The target is a TIGR04076 family protein from Actinomycetota, possibly a single domain of it: MLPGSERVRVVVEKIDEMRGSGRVGDSFEVNGTALTLPPGGTFCPEALAVVLPIVVMRQSPLPADSWLIRKPWICGADARENLVMRVEGLDADEQESTEPGTEVTE

The starting antibody Fv, with VH and VL each numbered sequentially, is: VH: EVQLVQSGAEVKKPGSSVKVSCKASGYTFNNYVISWVRQAPGQGLEWMGEIIPGYGSTYYAQKFQGRVTITADESTSTAYMELSSLRSEDTAVYYCARSRTDSYYFDYWGQGTLVTVSS VL: NFMLTQPHSVSESPGKTVTISCTRSSGGTIIKDNQWYQQRPGSAPTTVIYRTNERPSGVPDRFSGSIDSSSNSASLTISGLKTEDEADYYCQSHELFKVSVVFGGGTKLTVL

Predicted starting complex, target first:
Amino acid sequence: MLPGSERVRVVVEKIDEMRGSGRVGDSFEVNGTALTLPPGGTFCPEALAVVLPIVVMRQSPLPADSWLIRKPWICGADARENLVMRVEGLDADEQESTEPGTEVTE
Amino acid sequence: EVQLVQSGAEVKKPGSSVKVSCKASGYTFNNYVISWVRQAPGQGLEWMGEIIPGYGSTYYAQKFQGRVTITADESTSTAYMELSSLRSEDTAVYYCARSRTDSYYFDYWGQGTLVTVSS
Amino acid sequence: NFMLTQPHSVSESPGKTVTISCTRSSGGTIIKDNQWYQQRPGSAPTTVIYRTNERPSGVPDRFSGSIDSSSNSASLTISGLKTEDEADYYCQSHELFKVSVVFGGGTKLTVL
């Protein structure tokens, strides 16, 4: 099990046809229970609704081979748009331990 | 420091198998991907497959499905790639390479292992 | 699966700038998660660019990367070309929704 990532970012990676769900590069971050956007940024509420439960899963401990870690792509609701979001953990040192139980320091 | 150290060069006959090792050090072996990438003489890089050692989860390129087996030994922090039914076309340098499980970029590479298949 | 097409060779004089292209020639749009590796003769590859335009520590800032959606391609640019830059260069990407890594065919850079 890898520890969960308290900080999780979602980024729109690809859109095949723009149909109002936003733009490639739109993003948000969840840190614990707080959601933030980049300064001046927006994020489509329909895309957010699709991905937000997945963000919560990513904050929990997961097997290192979890689909959410290895294949972290989520489609939006509109198949023609084919909006693809990437879910990424931001706790940079969660995998860099050289020994069992080594804590991350910054 | 992260290091990937591979076994030595091998000369094999057609129809046999080869098993190349990749010993990892300097990081938590079980939580990173080890991929195998080969390069025939004068040719480009070709991804063969991967393993996440602690879970034994493997993925193989379609071209090698059925001929390649990738394994890992957690106790020695060593990954293995076994290629069966060798042909002369399998003559290549075989590399192991590491990535994070959330990434597809190879941040560290082994030194390579030359496997020569000749009669 | 898709292919990544690179020119077979490029050459340029020291001090000049060279650009190596990497074009996705079938299926889908090129994504921003693409990497560039340098390989000198007899050596393992090393990363010079990841995630389109990021440099690992120790890679000089004269190495840069970019993506061009209109040509469906990524590019590696090396400015202030030095003789030690003579090497083979490979671009690399991956599939979405499955675990599958794809390399370009490689480009031999000659510095004259």

All structures and binding effects described here are computed predictions, not measurements.

The first mutant is VH Y55E/S57T/R100K. Originally, VH Tyr55 hydrogen-bonds to the target backbone at Met1 and Ala64, VH Ser57 to target Asp65, and VH Arg100 rests against target Gln95. Affinity is estimated to be higher than that of the starting design, and this mutant becomes the baseline. VH Glu55 loses those bonds and Thr57 retains its own, while VH Lys100 bonds to target Arg70 and Gly89. This anchoring may outweigh the repulsion between VH Glu55 and target Asp65.

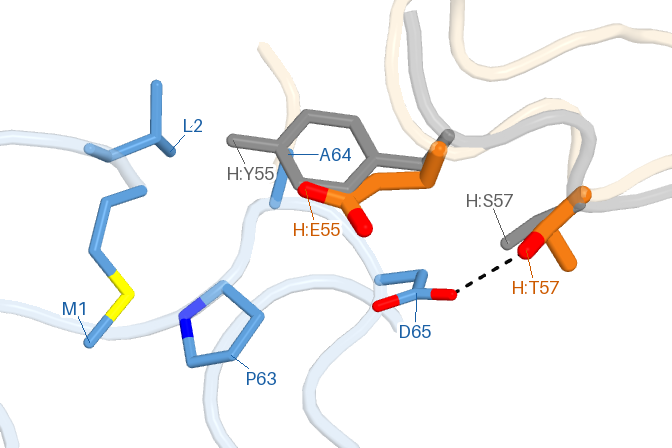
VH Y55E/S57T near target Met1, Ala64 and Asp65, with old side chains gray, new ones orange and target residues blue. Only one of the repeated predictions is pictured each time, with dashes for its possible hydrogen bonds; the discussion ignores those that don't recur across predictions.

VH N30L/V33D with VL S57H alters VH Val33, which lies against target Arg70, and two marginal contacts. Introduced into the baseline, these changes are predicted to impair binding and are dropped. VL His57 meets target Glu99, but VH Asp33 only grazes target Arg70, whose salt bridge to VH Glu50 disappears. A second nearby acid may disturb that pairing.

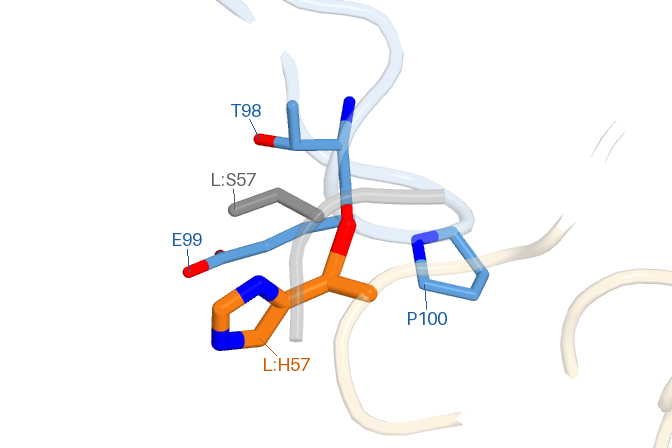
VL S57H beside target Thr98, Glu99 and Pro100.

VH S103G removes the side chain of a residue whose backbone hydrogen-bonds to target Arg70. The prediction is that binding goes up, and the change joins the baseline. The bond persists in a shifted pose, and VH Glu55 gains one to target Met1. Glycine probably lets the loop settle more comfortably.

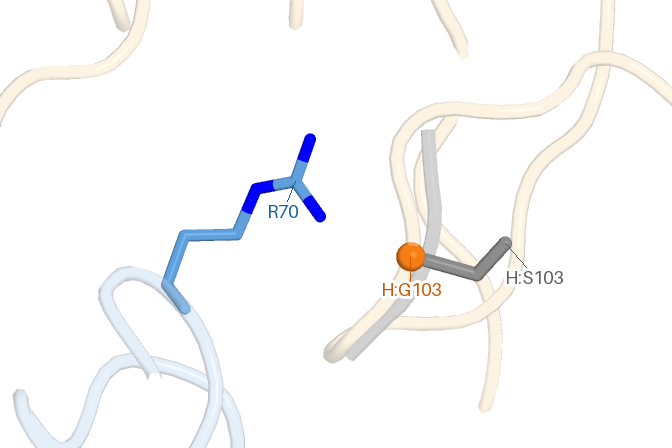
VH S103G beside target Arg70.

VH E55Y/T101V with VL I31G replaces residues touching target Met1, Ala64 and Asp65; Leu2 and Arg70; and Lys14, respectively. If they are adopted, the target is expected to be held far more weakly, so the baseline stands. Both new VH residues broaden their contacts, but VL Gly31 loses target Lys14, and VH Asp102 slips from target Ile69 and Glu88. These losses may dominate.

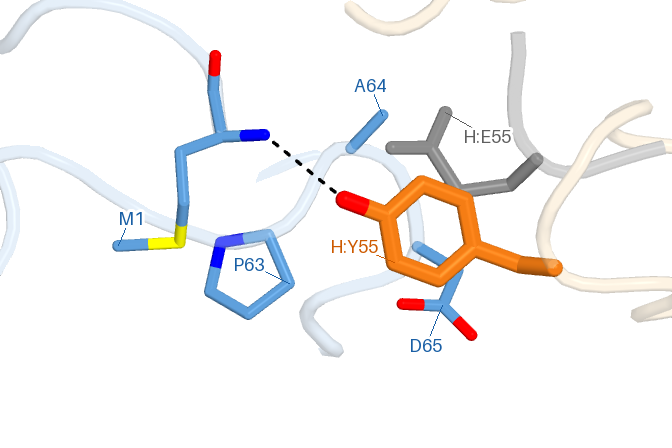
VH E55Y near target Met1, Pro63, Ala64 and Asp65.

The next mutant combines VH Y32I/D102N with VL K32R. VH Tyr32 is peripheral, VH Asp102 pairs with target Arg58 and bonds to Gly89, and VL Lys32 lies along target Val11, Glu13, Val24 and Gly25. Modelling indicates greatly reduced binding, and the set is discarded. VH Asn102 keeps only target Glu88, while VL Arg32 retains most contacts. Loss of the salt bridge is a plausible cause.

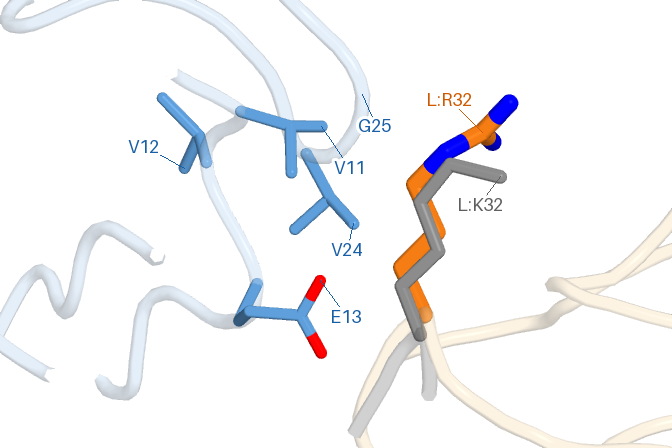
VL K32R among target Val11, Glu13, Val24 and Gly25.

VH Y105N with VL I31D/H94M changes a VH residue lacking steady contacts and VL residues touching target Lys14 and Trp73. Estimated affinity is far below that of the baseline, which is retained. VL Asp31 pairs with target Arg86 but approaches the like-charged Glu13, and VL Met94 leaves target Trp73. The new bridge apparently cannot repay the lost packing.

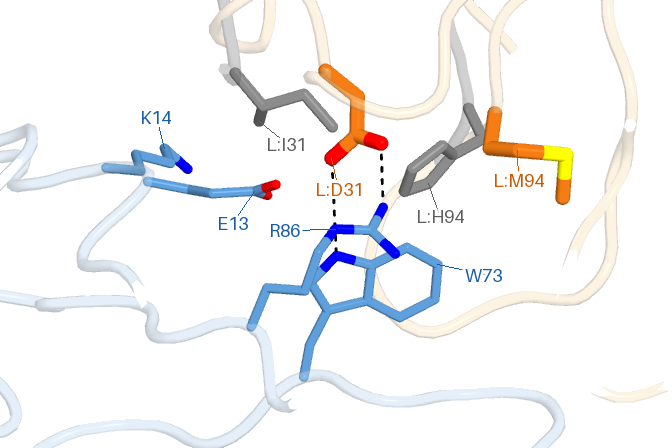
VL I31D/H94M with target Glu13, Lys14, Trp73 and Arg86.

VH E55D with VL K32N/S57N shortens the VH acid beside target Met1, Ala64 and Asp65 and the VL lysine along target Glu13; VL Ser57 has no stable partner. In the baseline, these changes leave predicted binding about the same and are not kept. VH Asp55 largely withdraws, while VL Asn32 preserves the backbone bond to target Glu13. A new bridge from VL Glu54 to target Arg9 may compensate.

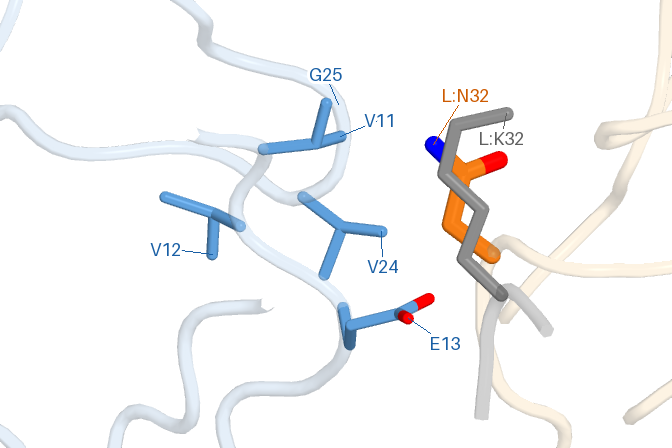
VL K32N near target Glu13 and Val24.

In VH Y59H/Y104M with VL V99T, the outgoing VH Tyr59 and VL Val99 touch target Lys71, while VH Tyr104 contacts target Arg70 and Trp73 and bonds to the arginine's backbone. Computed binding is sharply down, and the mutant is set aside. The new residues reach only target Arg70. Losing the ring and hydroxyl of VH Tyr104 probably contributes.

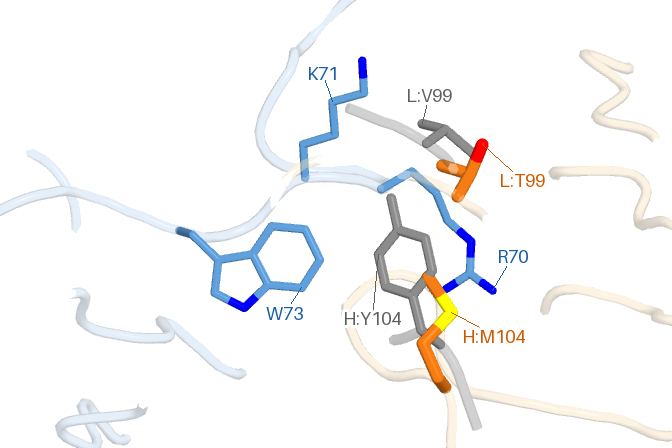
VH Y104M and VL V99T with target Arg70, Lys71 and Trp73.

VH N31T/T57N with VL Y50F replaces VH Asn31, which touches target Leu2 and Asp93, VH Thr57, bonded to target Asp65, and an unengaged framework tyrosine. Should these changes be adopted, the target is expected to be held about equally tightly; the baseline stays. None of the new residues makes steady contact, suggesting that the old interactions are dispensable or offset as the VH CDR3 meets target Ile69 and Pro72.

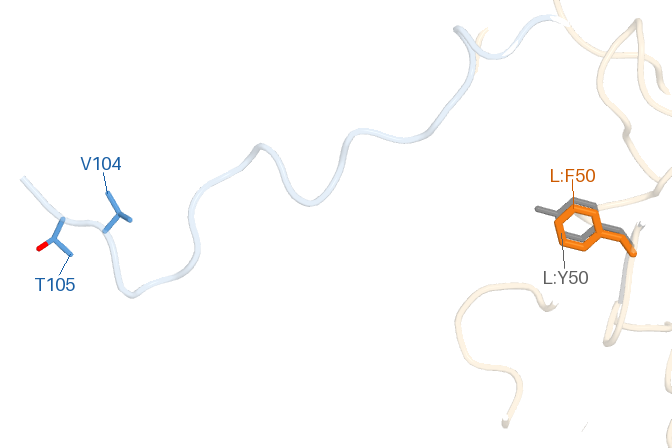
VL Y50F with target Val104 and Thr105.

VH R98K/D102F with VL L96K alters an unengaged arginine, the acid paired with target Arg58, and a leucine against target Lys14, Trp73 and Val84. The prediction is much weaker binding, and nothing is carried forward. The complex cannot be modelled reliably, so contacts offer no explanation, although removing a salt bridge and placing charge on a largely nonpolar patch could both be costly.

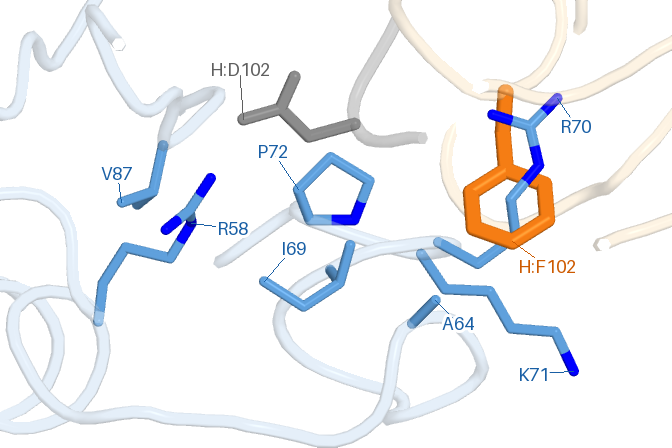
VH D102F, superposed on the baseline pose, near target Arg58, Ile69 and Pro72.

VH Y104S alone removes the ring lying against target Arg70 and Trp73. Affinity is estimated to be far lower than that of the baseline, which keeps its tyrosine. VH Ser104 merely brushes target Arg86. Serine is presumably too short to fill the site or reach the backbone of target Arg70.

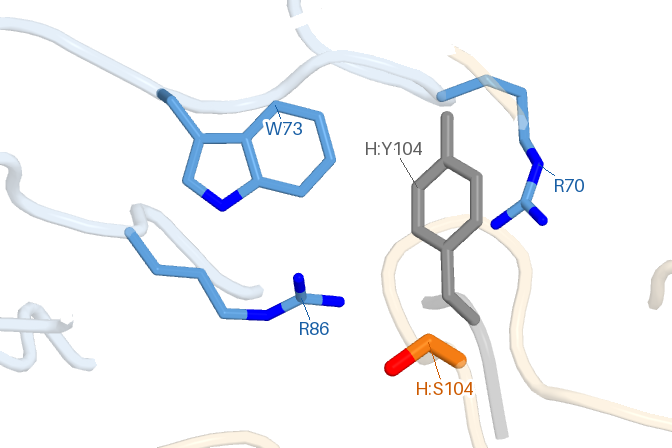
VH Y104S with target Arg70, Trp73 and Arg86.

VH I52A/E55K with VL H94I changes two VH residues covering target Ala64 and Asp65 and a VL histidine against target Trp73. Swapped into the baseline, the set is predicted to impair binding and is rejected. VL Ile94 and VH Lys55 still touch target Trp73 and Asp65, respectively, but VH Ala52 disengages. The charge reversal yields no salt bridge, so little seems to offset the lost packing.

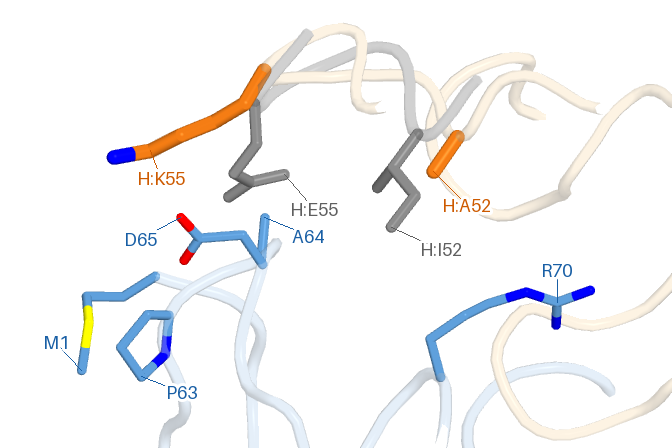
VH I52A/E55K near target Ala64, Asp65 and Arg70.

VH Y59W with VL F97Y/V99T replaces two partners of target Lys71, along with VL Phe97, which covers target Trp73, Cys75 and Val84. Predicted binding is steeply down, leaving the baseline unchanged. VH Trp59 moves to target Arg70, VL Thr99 makes only glancing contact, and VL Tyr97 retains just target Trp73. The added hydroxyl may suit this nonpolar patch poorly.

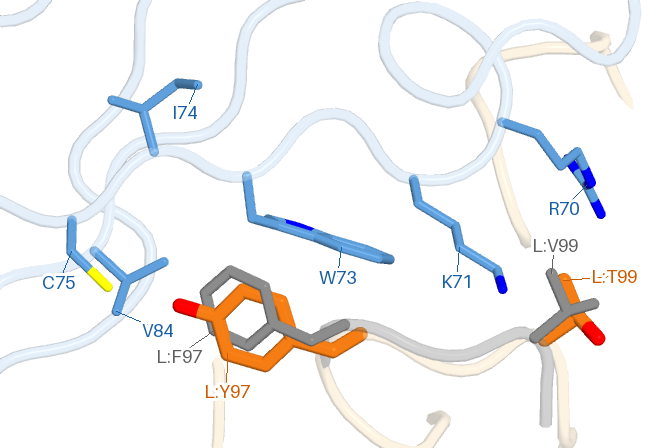
VL F97Y/V99T with target Lys71, Trp73, Cys75 and Val84.

VH K100R with VL L96I/V99I exchanges the lysine bonded to target Arg70 and Gly89, the leucine on target Lys14, Trp73 and Val84, and the valine on target Lys71. With these changes, the target is expected to be held far more weakly, so none is kept. VH Arg100 turns to target Gln95, VL Ile96 touches only target Trp73, and VL Ile99 keeps its partner. Shape appears to matter even when chemistry is conserved.

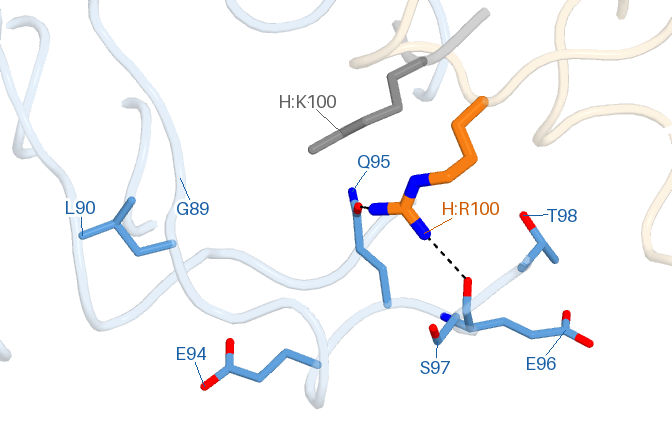
VH K100R near target Gly89 and Gln95.

VH I52L/E55Y with VL L96P changes the VH pair over target Ala64 and Asp65 and the VL leucine on target Lys14, Trp73 and Val84. Modelling indicates enhanced binding, and this mutant becomes the baseline. VH Tyr55 bonds to the backbone of target Leu2 and nestles against Leu2, Ala64 and Ile69; VH Leu52 hardly engages, and VL Pro96 keeps target Trp73 and Val84. Relieved repulsion from target Asp65 and a stiffer VL loop may help, but VH E55Y also appears in a much weaker mutant, so context probably matters.

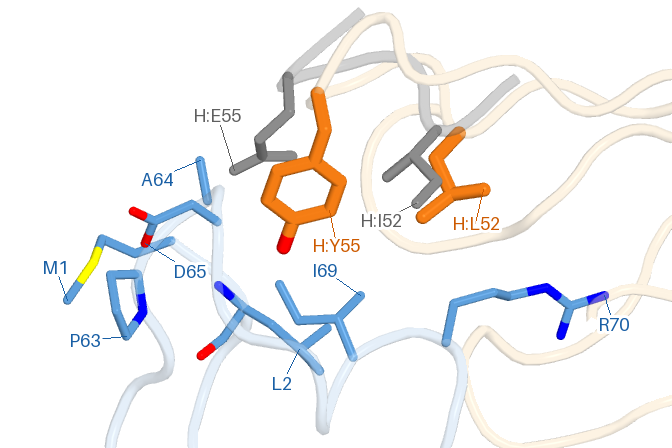
VH I52L/E55Y near target Leu2, Ala64, Asp65 and Ile69.

VH T28N with VL T29Y/K32V replaces residues hydrogen-bonded to target Glu96, Asp16 and Glu13, respectively. Estimated affinity is far lower than that of the baseline, which stands. VH Asn28 disengages, VL Tyr29 lies against target Lys14 and Val84, and VL Val32 against target Val11 and Glu13. Packing seemingly cannot replace the lost hydrogen bonds.

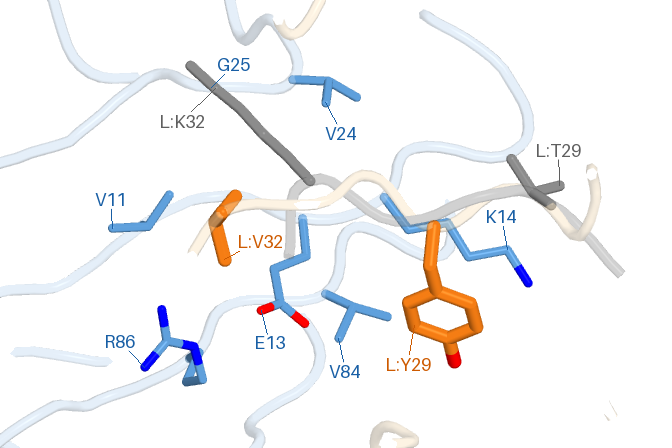
VL T29Y/K32V with target Val11, Glu13, Lys14 and Val84.

VH Y55M/D102S/Y104W alters the tyrosines bonded to target Leu2 and Arg70 and the acid paired with target Arg58. Placed in the baseline, the changes severely impair predicted binding and are dropped. VH Met55 leaves target Leu2, VH Ser102 lacks the salt bridge, and VH Trp104 reaches target Arg86 but loses the hydrogen bond. With the pose preserved, the missing polar interactions are the likely cause.

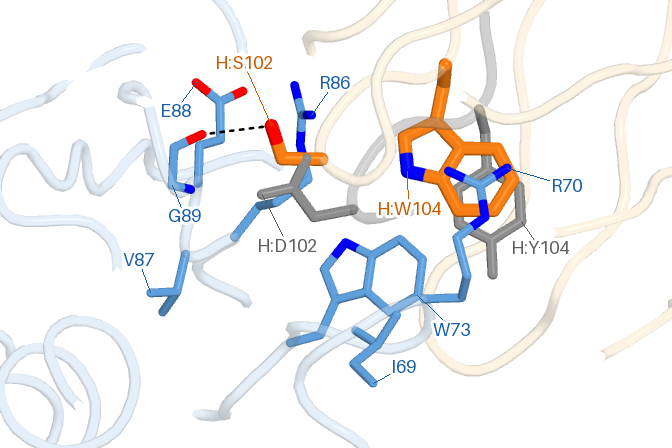
VH D102S/Y104W with target Arg70, Trp73, Arg86 and Glu88.

VH K100R/Y104F with VL P56R changes two VH residues hydrogen-bonded to target Arg70 and a VL proline against target Pro100. Computed binding is down, and the baseline is retained. VH Arg100 keeps only target Gly89, VH Phe104 preserves the ring contacts alone, and VL Arg56 has no steady partner. The lost bonds to target Arg70 may contribute, though no change is isolated.

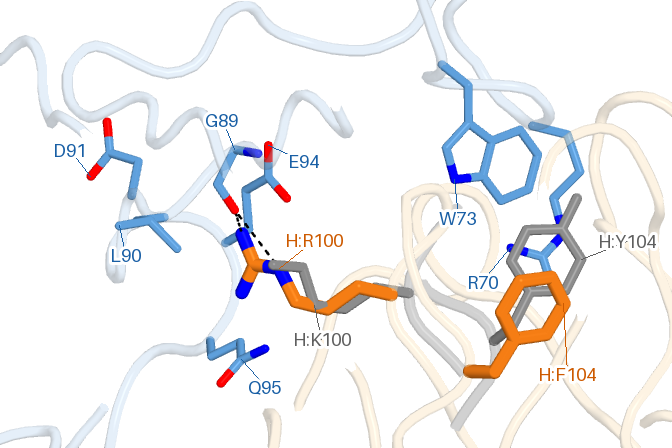
VH K100R/Y104F near target Arg70, Trp73 and Gly89.

The best design carries VH I52L/S57T/R100K/S103G and VL L96P, with VH Tyr55 restored, and is predicted to bind far better than the starting Fv: VH: EVQLVQSGAEVKKPGSSVKVSCKASGYTFNNYVISWVRQAPGQGLEWMGEILPGYGTTYYAQKFQGRVTITADESTSTAYMELSSLRSEDTAVYYCARSKTDGYYFDYWGQGTLVTVSS VL: NFMLTQPHSVSESPGKTVTISCTRSSGGTIIKDNQWYQQRPGSAPTTVIYRTNERPSGVPDRFSGSIDSSSNSASLTISGLKTEDEADYYCQSHEPFKVSVVFGGGTKLTVL

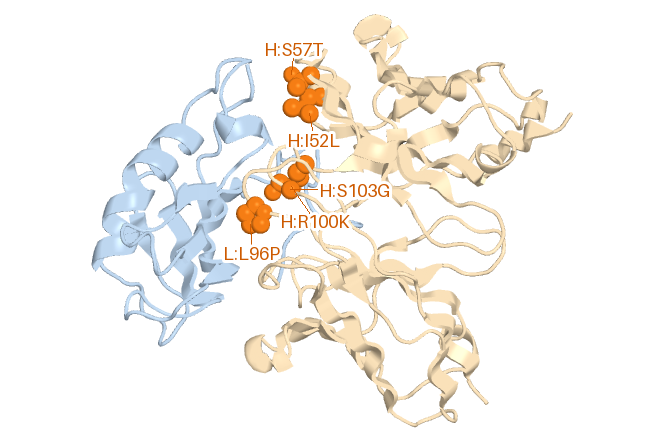
The final complex, with the target pale blue, the binder pale orange and side chains differing from the start as orange spheres.

The predictions favor a binder whose VH CDR3 grips target Arg70 through hydrogen bonds involving the backbone, supported by a salt bridge from VH Glu50. The clearest preferences, each isolated by a single change, are glycine over serine at VH 103 and tyrosine over serine at VH 104. Combined changes also point to lysine at VH 100, aspartate at VH 102 facing target Arg58 and, depending on context, tyrosine at VH 55 against target Leu2 and Ile69.

On VL, the models favor His94, Pro96 and a nonpolar Phe97 around target Trp73, with Thr29, Ile31 and Lys32 supplying packing and hydrogen bonds along target Glu13 to Asp16. VH 31 and VH 57 appear more tolerant. The predictions disfavor combinations that remove the acid at VH 102, replace VH Tyr104, return arginine to VH 100, or add charge or polarity against the target's Trp73 and Val84 patch.